Target, polyhydroxyalkanoic acid system protein from Myxococcota: MKTHKIPHDLDLDLAKLAARKAAEAYGERFAEYNYKANWVRDDRVELSFEVMGKRLDGAMTVKPRQLDLELDVPFMFRPFQSKAISLIEREALSWIEKARKGELS

Starting binder, a nanobody numbered sequentially along its chain: EVQLVESGGGLVQPGRSLTLSCAASGFTVRDHVVGWYRQAPGKQRELVAAILRGSTNYADSVKGRFTISRDNAKNSIYLQMNSLRPEDTALYYCAAFFADDFRRYWGQGTQVTVSS

All complexes here are computed models, and the binding outcomes drawn from them are predictions, not measurements.

## Mutant 1: p.Asn57Trp

Binder Asn57, in CDR2, hydrogen-bonds to the backbone of target Met52 and Gly53 and rests against Lys54. So, the p.Asn57Trp mutant versus the start: the mutant is predicted to bind far more weakly. It cannot be placed reliably on the target. Tryptophan probably cannot reproduce the small amide's bonds.

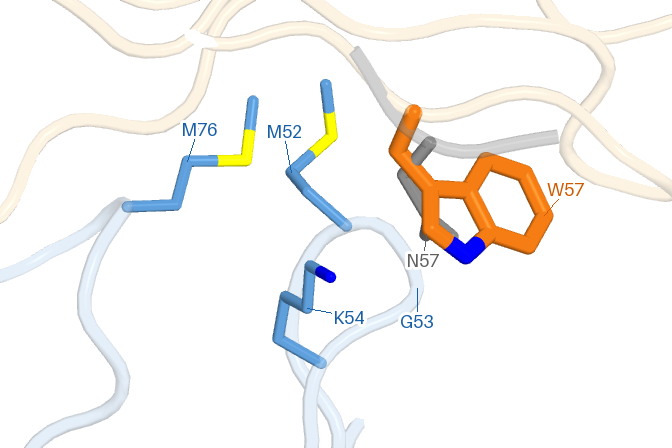
Swap p.Asn57Trp, with the old side chain gray, the new one orange, and target Met52, Gly53, Lys54 and Met76 blue. Each close-up shows one of several predicted models, with close polar atoms joined by dashes; the text goes by what most predictions agree on, which may be fewer bonds.

## Mutant 2: p.Arg103Lys

Binder Arg103, in CDR3, only grazes target Tyr33. With p.Arg103Lys applied, predicted binding is roughly maintained. Lysine is just as peripheral and keeps the charge, which may be why little changes. Arginine stays.

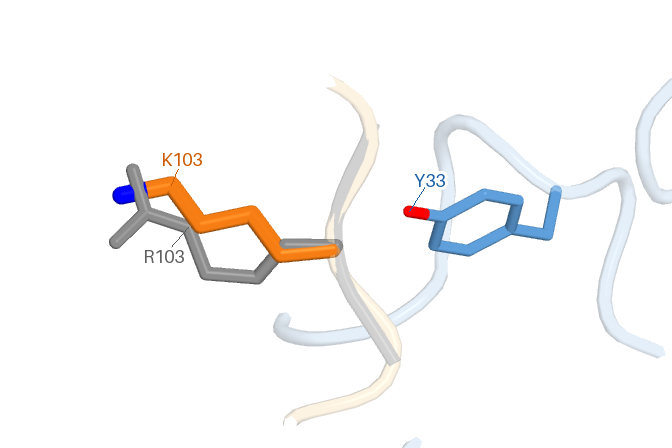
Swap p.Arg103Lys beside target Tyr33.

## Mutant 3: p.Leu52Phe

Binder Leu52, in CDR2, lies against target Met76, Pro79 and Phe80. Try p.Leu52Phe, and binding rises, per the model. Phenylalanine meets the same residues, but its broad ring likely covers this nonpolar helical patch better. This becomes the best design so far.

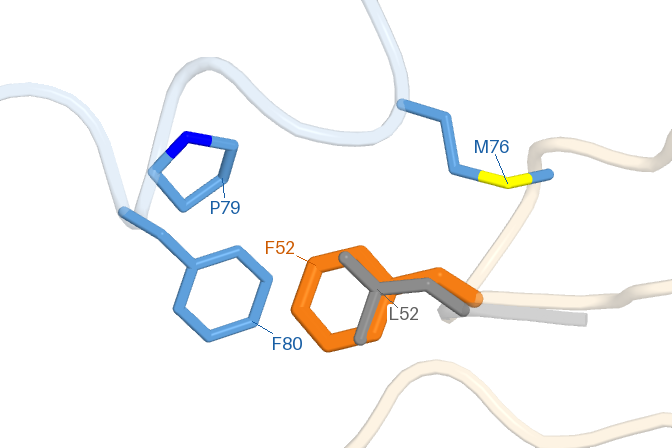
Swap p.Leu52Phe with target Met76, Pro79 and Phe80.

## Mutant 4: p.Ala99Val

Binder Ala99, in CDR3, touches target Phe80. The swap p.Ala99Val is favorable for predicted binding and is kept. Valine also reaches target Lys83, so its extra methyl groups plausibly fill spare room. Nearby, binder Phe97 gains target Tyr33, while binder Phe102 loses target Val51.

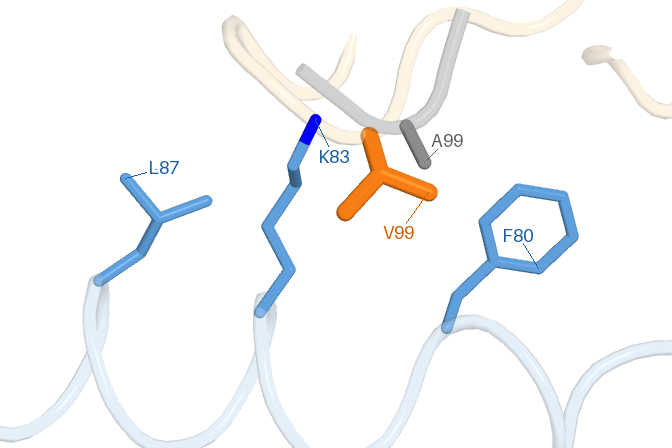
Swap p.Ala99Val with target Phe80, Lys83 and Leu87.

## Mutant 5: p.His32Phe + p.Ile51Met + p.Phe52Ile + p.Phe97Trp

Binder His32 and Ile51 skim target Phe80 and Met76, respectively. Binder Phe52 now covers target Pro79 and Phe80, and binder Phe97 sits among target Tyr33, Val51, Met52 and Phe77. Against the best design so far, this mutant is predicted to bind much more weakly.

Binder Ile52 trades target Pro79 for Met76, while the other swapped residues keep their partners. Losing the ring at 52 or crowding at 97 could be responsible, but neither is isolated.

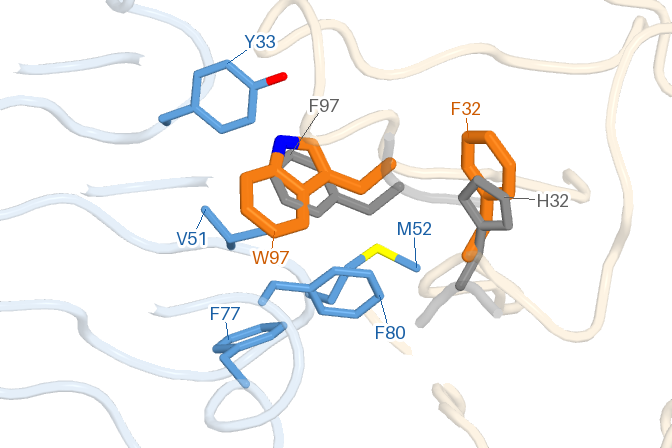
Swaps p.Phe97Trp + p.His32Phe with target Tyr33, Val51, Met52, Phe77 and Phe80.

## Mutant 6: p.Thr28Ala + p.Val34Thr + p.Gly54Ser + p.Arg104Ser

Binder Thr28 and Gly54 make no lasting contact, and Val34 brushes target Met52. Binder Arg104, in CDR3, forms a salt bridge with target Glu32, has a backbone hydrogen bond to Tyr33, and leans on Tyr33 and Met52. With these swaps applied, predicted binding is enhanced, and all four carry forward.

Binder Ser104 gives up the salt bridge but keeps the backbone bond and adds a hydrogen bond to target Tyr33. The other three remain peripheral. Binder Ala50 and Arg53 gain target Met76 and Pro79, respectively, while binder Asn57 and Phe102 lose their bonds to target Gly53 and Tyr33. Serine may let the loops settle differently, though the credit belongs to the set.

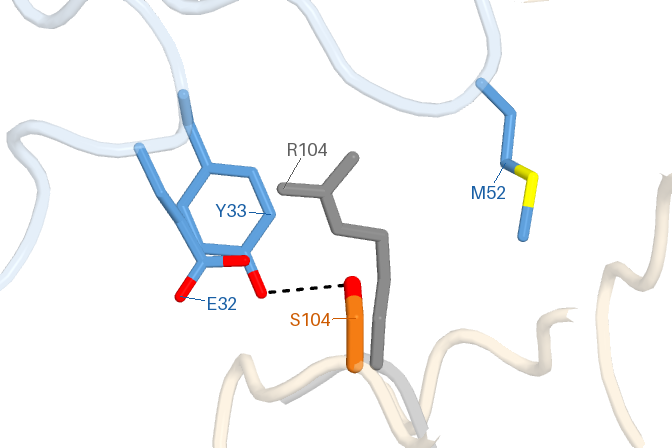
Swap p.Arg104Ser with target Glu32, Tyr33 and Met52.

## Mutant 7: p.Ser55Tyr

Binder Ser55, in CDR2, touches target Met76. Try p.Ser55Tyr, and binding holds about steady, per the model. Tyrosine additionally reaches target Phe75, yet the extra contact brings no evident benefit. Serine stays.

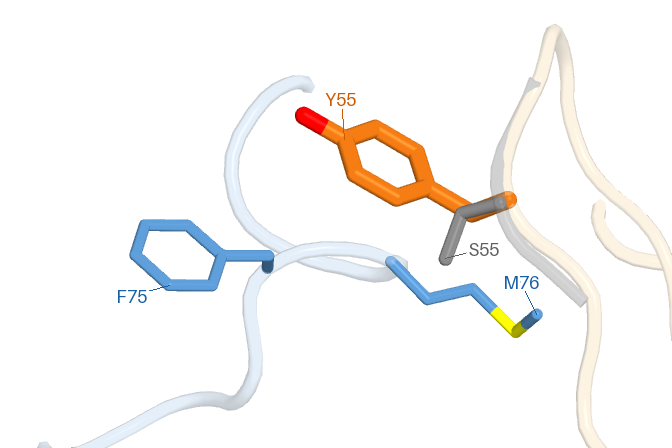
Swap p.Ser55Tyr with target Phe75 and Met76.

## Mutant 8: p.Phe52Arg + p.Thr56Asp + p.Phe97His + p.Ser104Asp

Binder Phe52 and Phe97 cover nonpolar target surface, binder Thr56 grazes target Met76, and binder Ser104 bonds to target Tyr33. The combination is highly unfavorable for predicted binding. No dependable arrangement of the complex emerges. Putting charged or polar groups against greasy surface is a likely cost, although no single swap can be blamed.

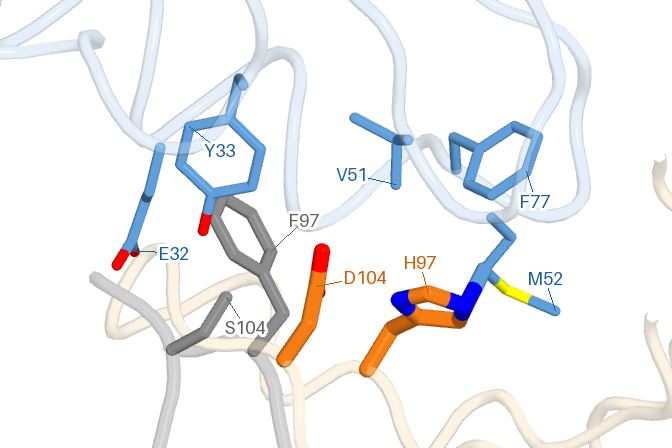
Swaps p.Phe97His + p.Ser104Asp with target Glu32, Tyr33, Val51, Met52 and Phe77.

## Mutant 9: p.Asp100Met

Binder Asp100, in CDR3, lies against target Lys83 and forms a salt bridge with it. So, p.Asp100Met versus the best design so far: the mutant is expected to bind more weakly. Methionine touches target Lys83 and Leu87, while binder Val99 loses Lys83. The added nonpolar contact apparently does not repay the lost charge pair.

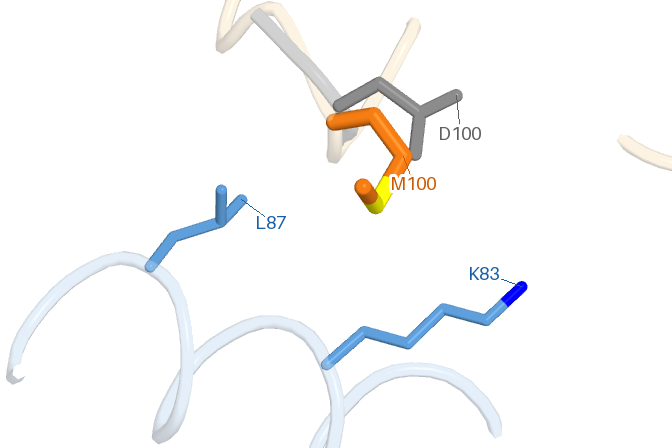
Swap p.Asp100Met with target Lys83 and Leu87.

## Mutant 10: p.Phe52Val

Binder Phe52 rests on target Pro79 and Phe80. With p.Phe52Val applied, modeled binding is reduced. Valine meets target Met76 and Phe80 but misses Pro79, and binder Val33 and Ala50 lose target Met76. It is probably too short to replace the ring.

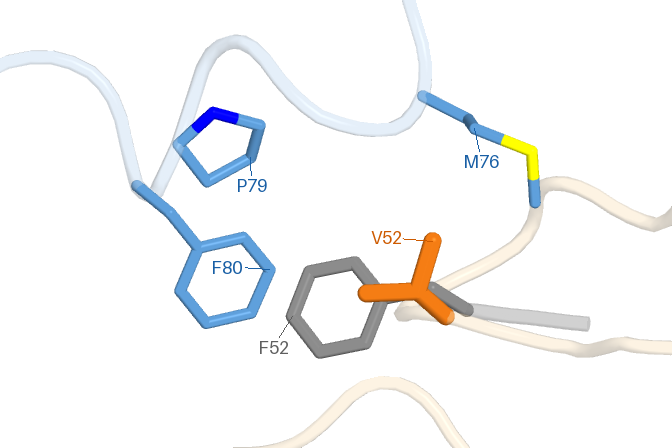
Swap p.Phe52Val with target Met76, Pro79 and Phe80.

## Mutant 11: p.Val33Trp

Binder Val33, in CDR1, nestles among target Met52, Met76, Phe77 and Phe80. Try p.Val33Trp, and binding drops sharply, per the model. Tryptophan loses target Phe80, and binder Ala50, Arg53 and Ser55 lose contacts with the same helical stretch. Its bulk seems to push CDR2 away.

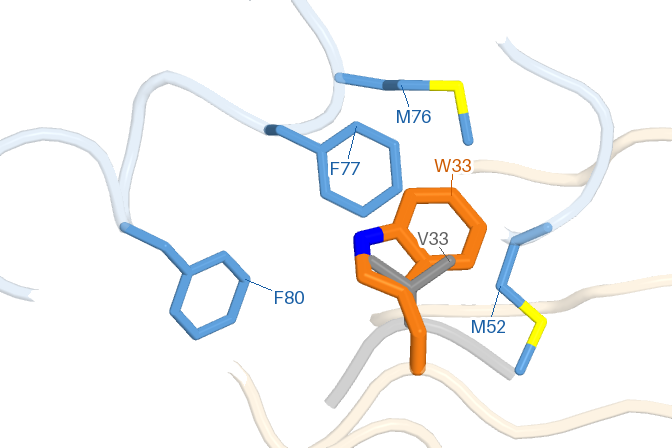
Swap p.Val33Trp with target Met52, Met76, Phe77 and Phe80.

## Mutant 12: p.Gly35Leu + p.Phe52Val + p.Ser55Thr + p.Phe102His

Binder Gly35 skims target Met52, while binder Phe52 and Ser55 share the target's Met76, Pro79 and Phe80 patch. Binder Phe102, in CDR3, meets target Phe30, Tyr33 and Phe49. This set is strongly unfavorable for computed binding, and the binder's placement is uncertain. Valine at 52 already costs something alone, and a more polar ring in the aromatic cluster or crowding at 35 may add to that.

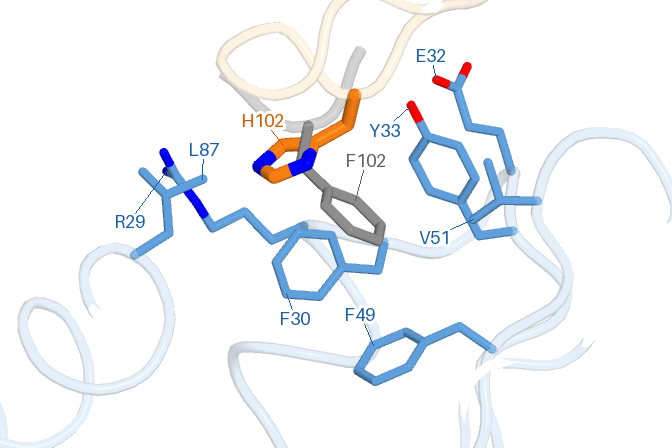
Swap p.Phe102His with target residues including Phe30, Tyr33 and Phe49.

## Mutant 13: p.Ile51Pro

Binder Ile51, in CDR2, hardly reaches target Met76. With p.Ile51Pro applied, predicted binding is greatly reduced. Proline makes no stable contact, and binder Leu47 and Ala50 lose target Met52, although binder Phe52 gains target Phe75 and Met76. Proline restricts the backbone and lacks an amide hydrogen, so it may distort the strand supporting CDR2.

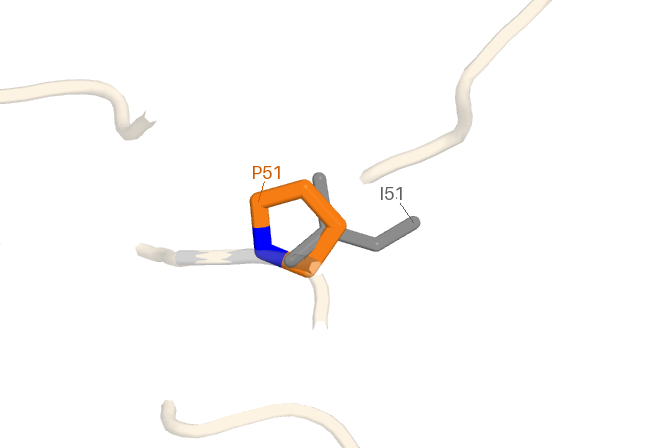
Swap p.Ile51Pro, with the old binder laid onto the new pose.

## Mutant 14: p.Asp31Tyr + p.Ser55Leu + p.Ala95Trp + p.Phe97Met

Binder Asp31 and Ala95 brush target Phe80 and Met52, respectively. Binder Ser55 touches target Met76, and binder Phe97 meets target Tyr33, Val51, Met52 and Phe77. Try these together, and binding falls steeply, per the model. There is no trustworthy complex to inspect. Bulk at 95 and loss of the ring at 97 are plausible causes, but remain guesses.

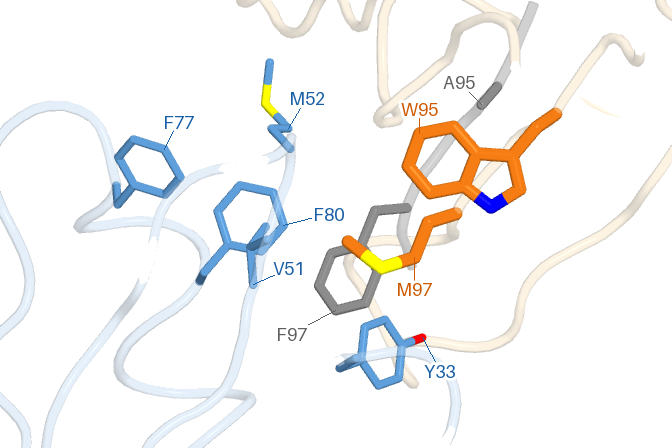
Swaps p.Phe97Met + p.Ala95Trp with target Tyr33, Val51, Met52, Phe77 and Phe80.

## Mutant 15: p.Asn57Asp

Binder Asn57 still bonds to the backbone of target Met52 and touches Lys54. The swap p.Asn57Asp is very unfavorable for predicted binding. Aspartate gains a salt bridge with target Lys54 but loses the backbone bond, and binder Leu47 and Ala50 lose target Met52. Aspartate cannot donate a hydrogen bond, so, taken with the tryptophan result, this suggests the site needs a compact donor.

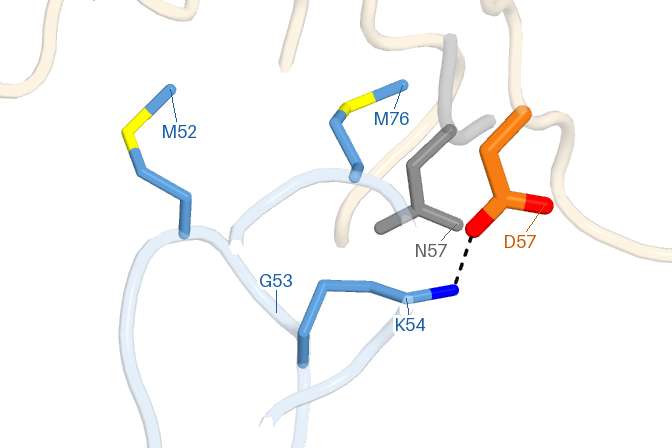
Swap p.Asn57Asp with target Met52, Gly53, Lys54 and Met76.

## Mutant 16: p.Phe52Leu

This swap restores the starting residue where binder Phe52 covers target Pro79 and Phe80. Against the best design so far, the mutant is predicted to bind more weakly. Leucine touches both partners plus target Met76, which binder Val33 loses. The flat ring's fit probably matters more than the number of neighbors, and phenylalanine stays.

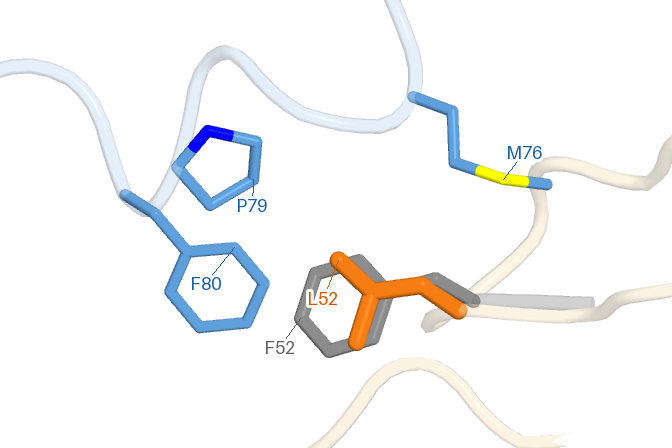
Swap p.Phe52Leu with target Met76, Pro79 and Phe80.

## What the predictions favor

The best design overall is mutant 6, predicted to bind far better than the start, with a confidently modeled interface. It carries p.Thr28Ala + p.Val34Thr + p.Leu52Phe + p.Gly54Ser + p.Ala99Val + p.Arg104Ser.

Final sequence: EVQLVESGGGLVQPGRSLTLSCAASGFAVRDHVTGWYRQAPGKQRELVAAIFRSSTNYADSVKGRFTISRDNAKNSIYLQMNSLRPEDTALYYCAAFFVDDFRSYWGQGTQVTVSS

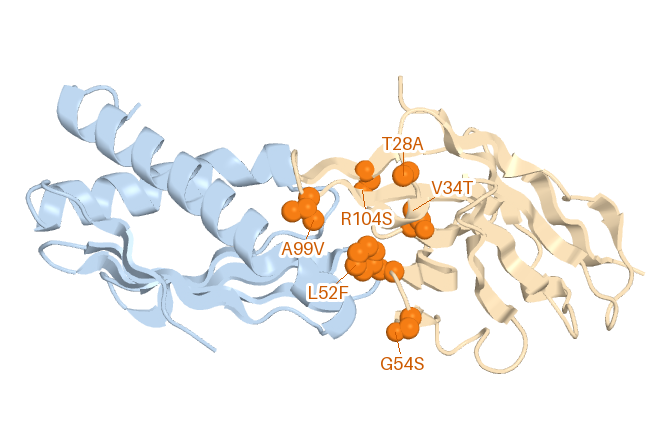
The final complex, with the target pale blue, the binder pale orange, and side chains that differ from the start as orange spheres.

The predictions favor a closely fitted, mostly nonpolar binder face. Binder Val33, Ala50 and Phe97, with framework Tyr37 and Leu47, surround target Met52. The target's helical surface around Phe80 suits an aromatic ring at binder position 52 and valine at 99, while its Phe30, Tyr33 and Phe49 cluster receives binder Phe102.

Polar contacts complete the fit: a small amide at binder position 57 for the target backbone, and an acid at 100 for target Lys83. Binder Ser104 bonds to target Tyr33, though its support comes only from a combined mutant.

The models argue against bulk at binder position 33, proline at 51, smaller aliphatic side chains at 52, and trading the hydrogen bond at 57 or the salt bridge at 100 for new contacts. Replacing binder Phe97 or Phe102 also looks risky, although those swaps appear only alongside others.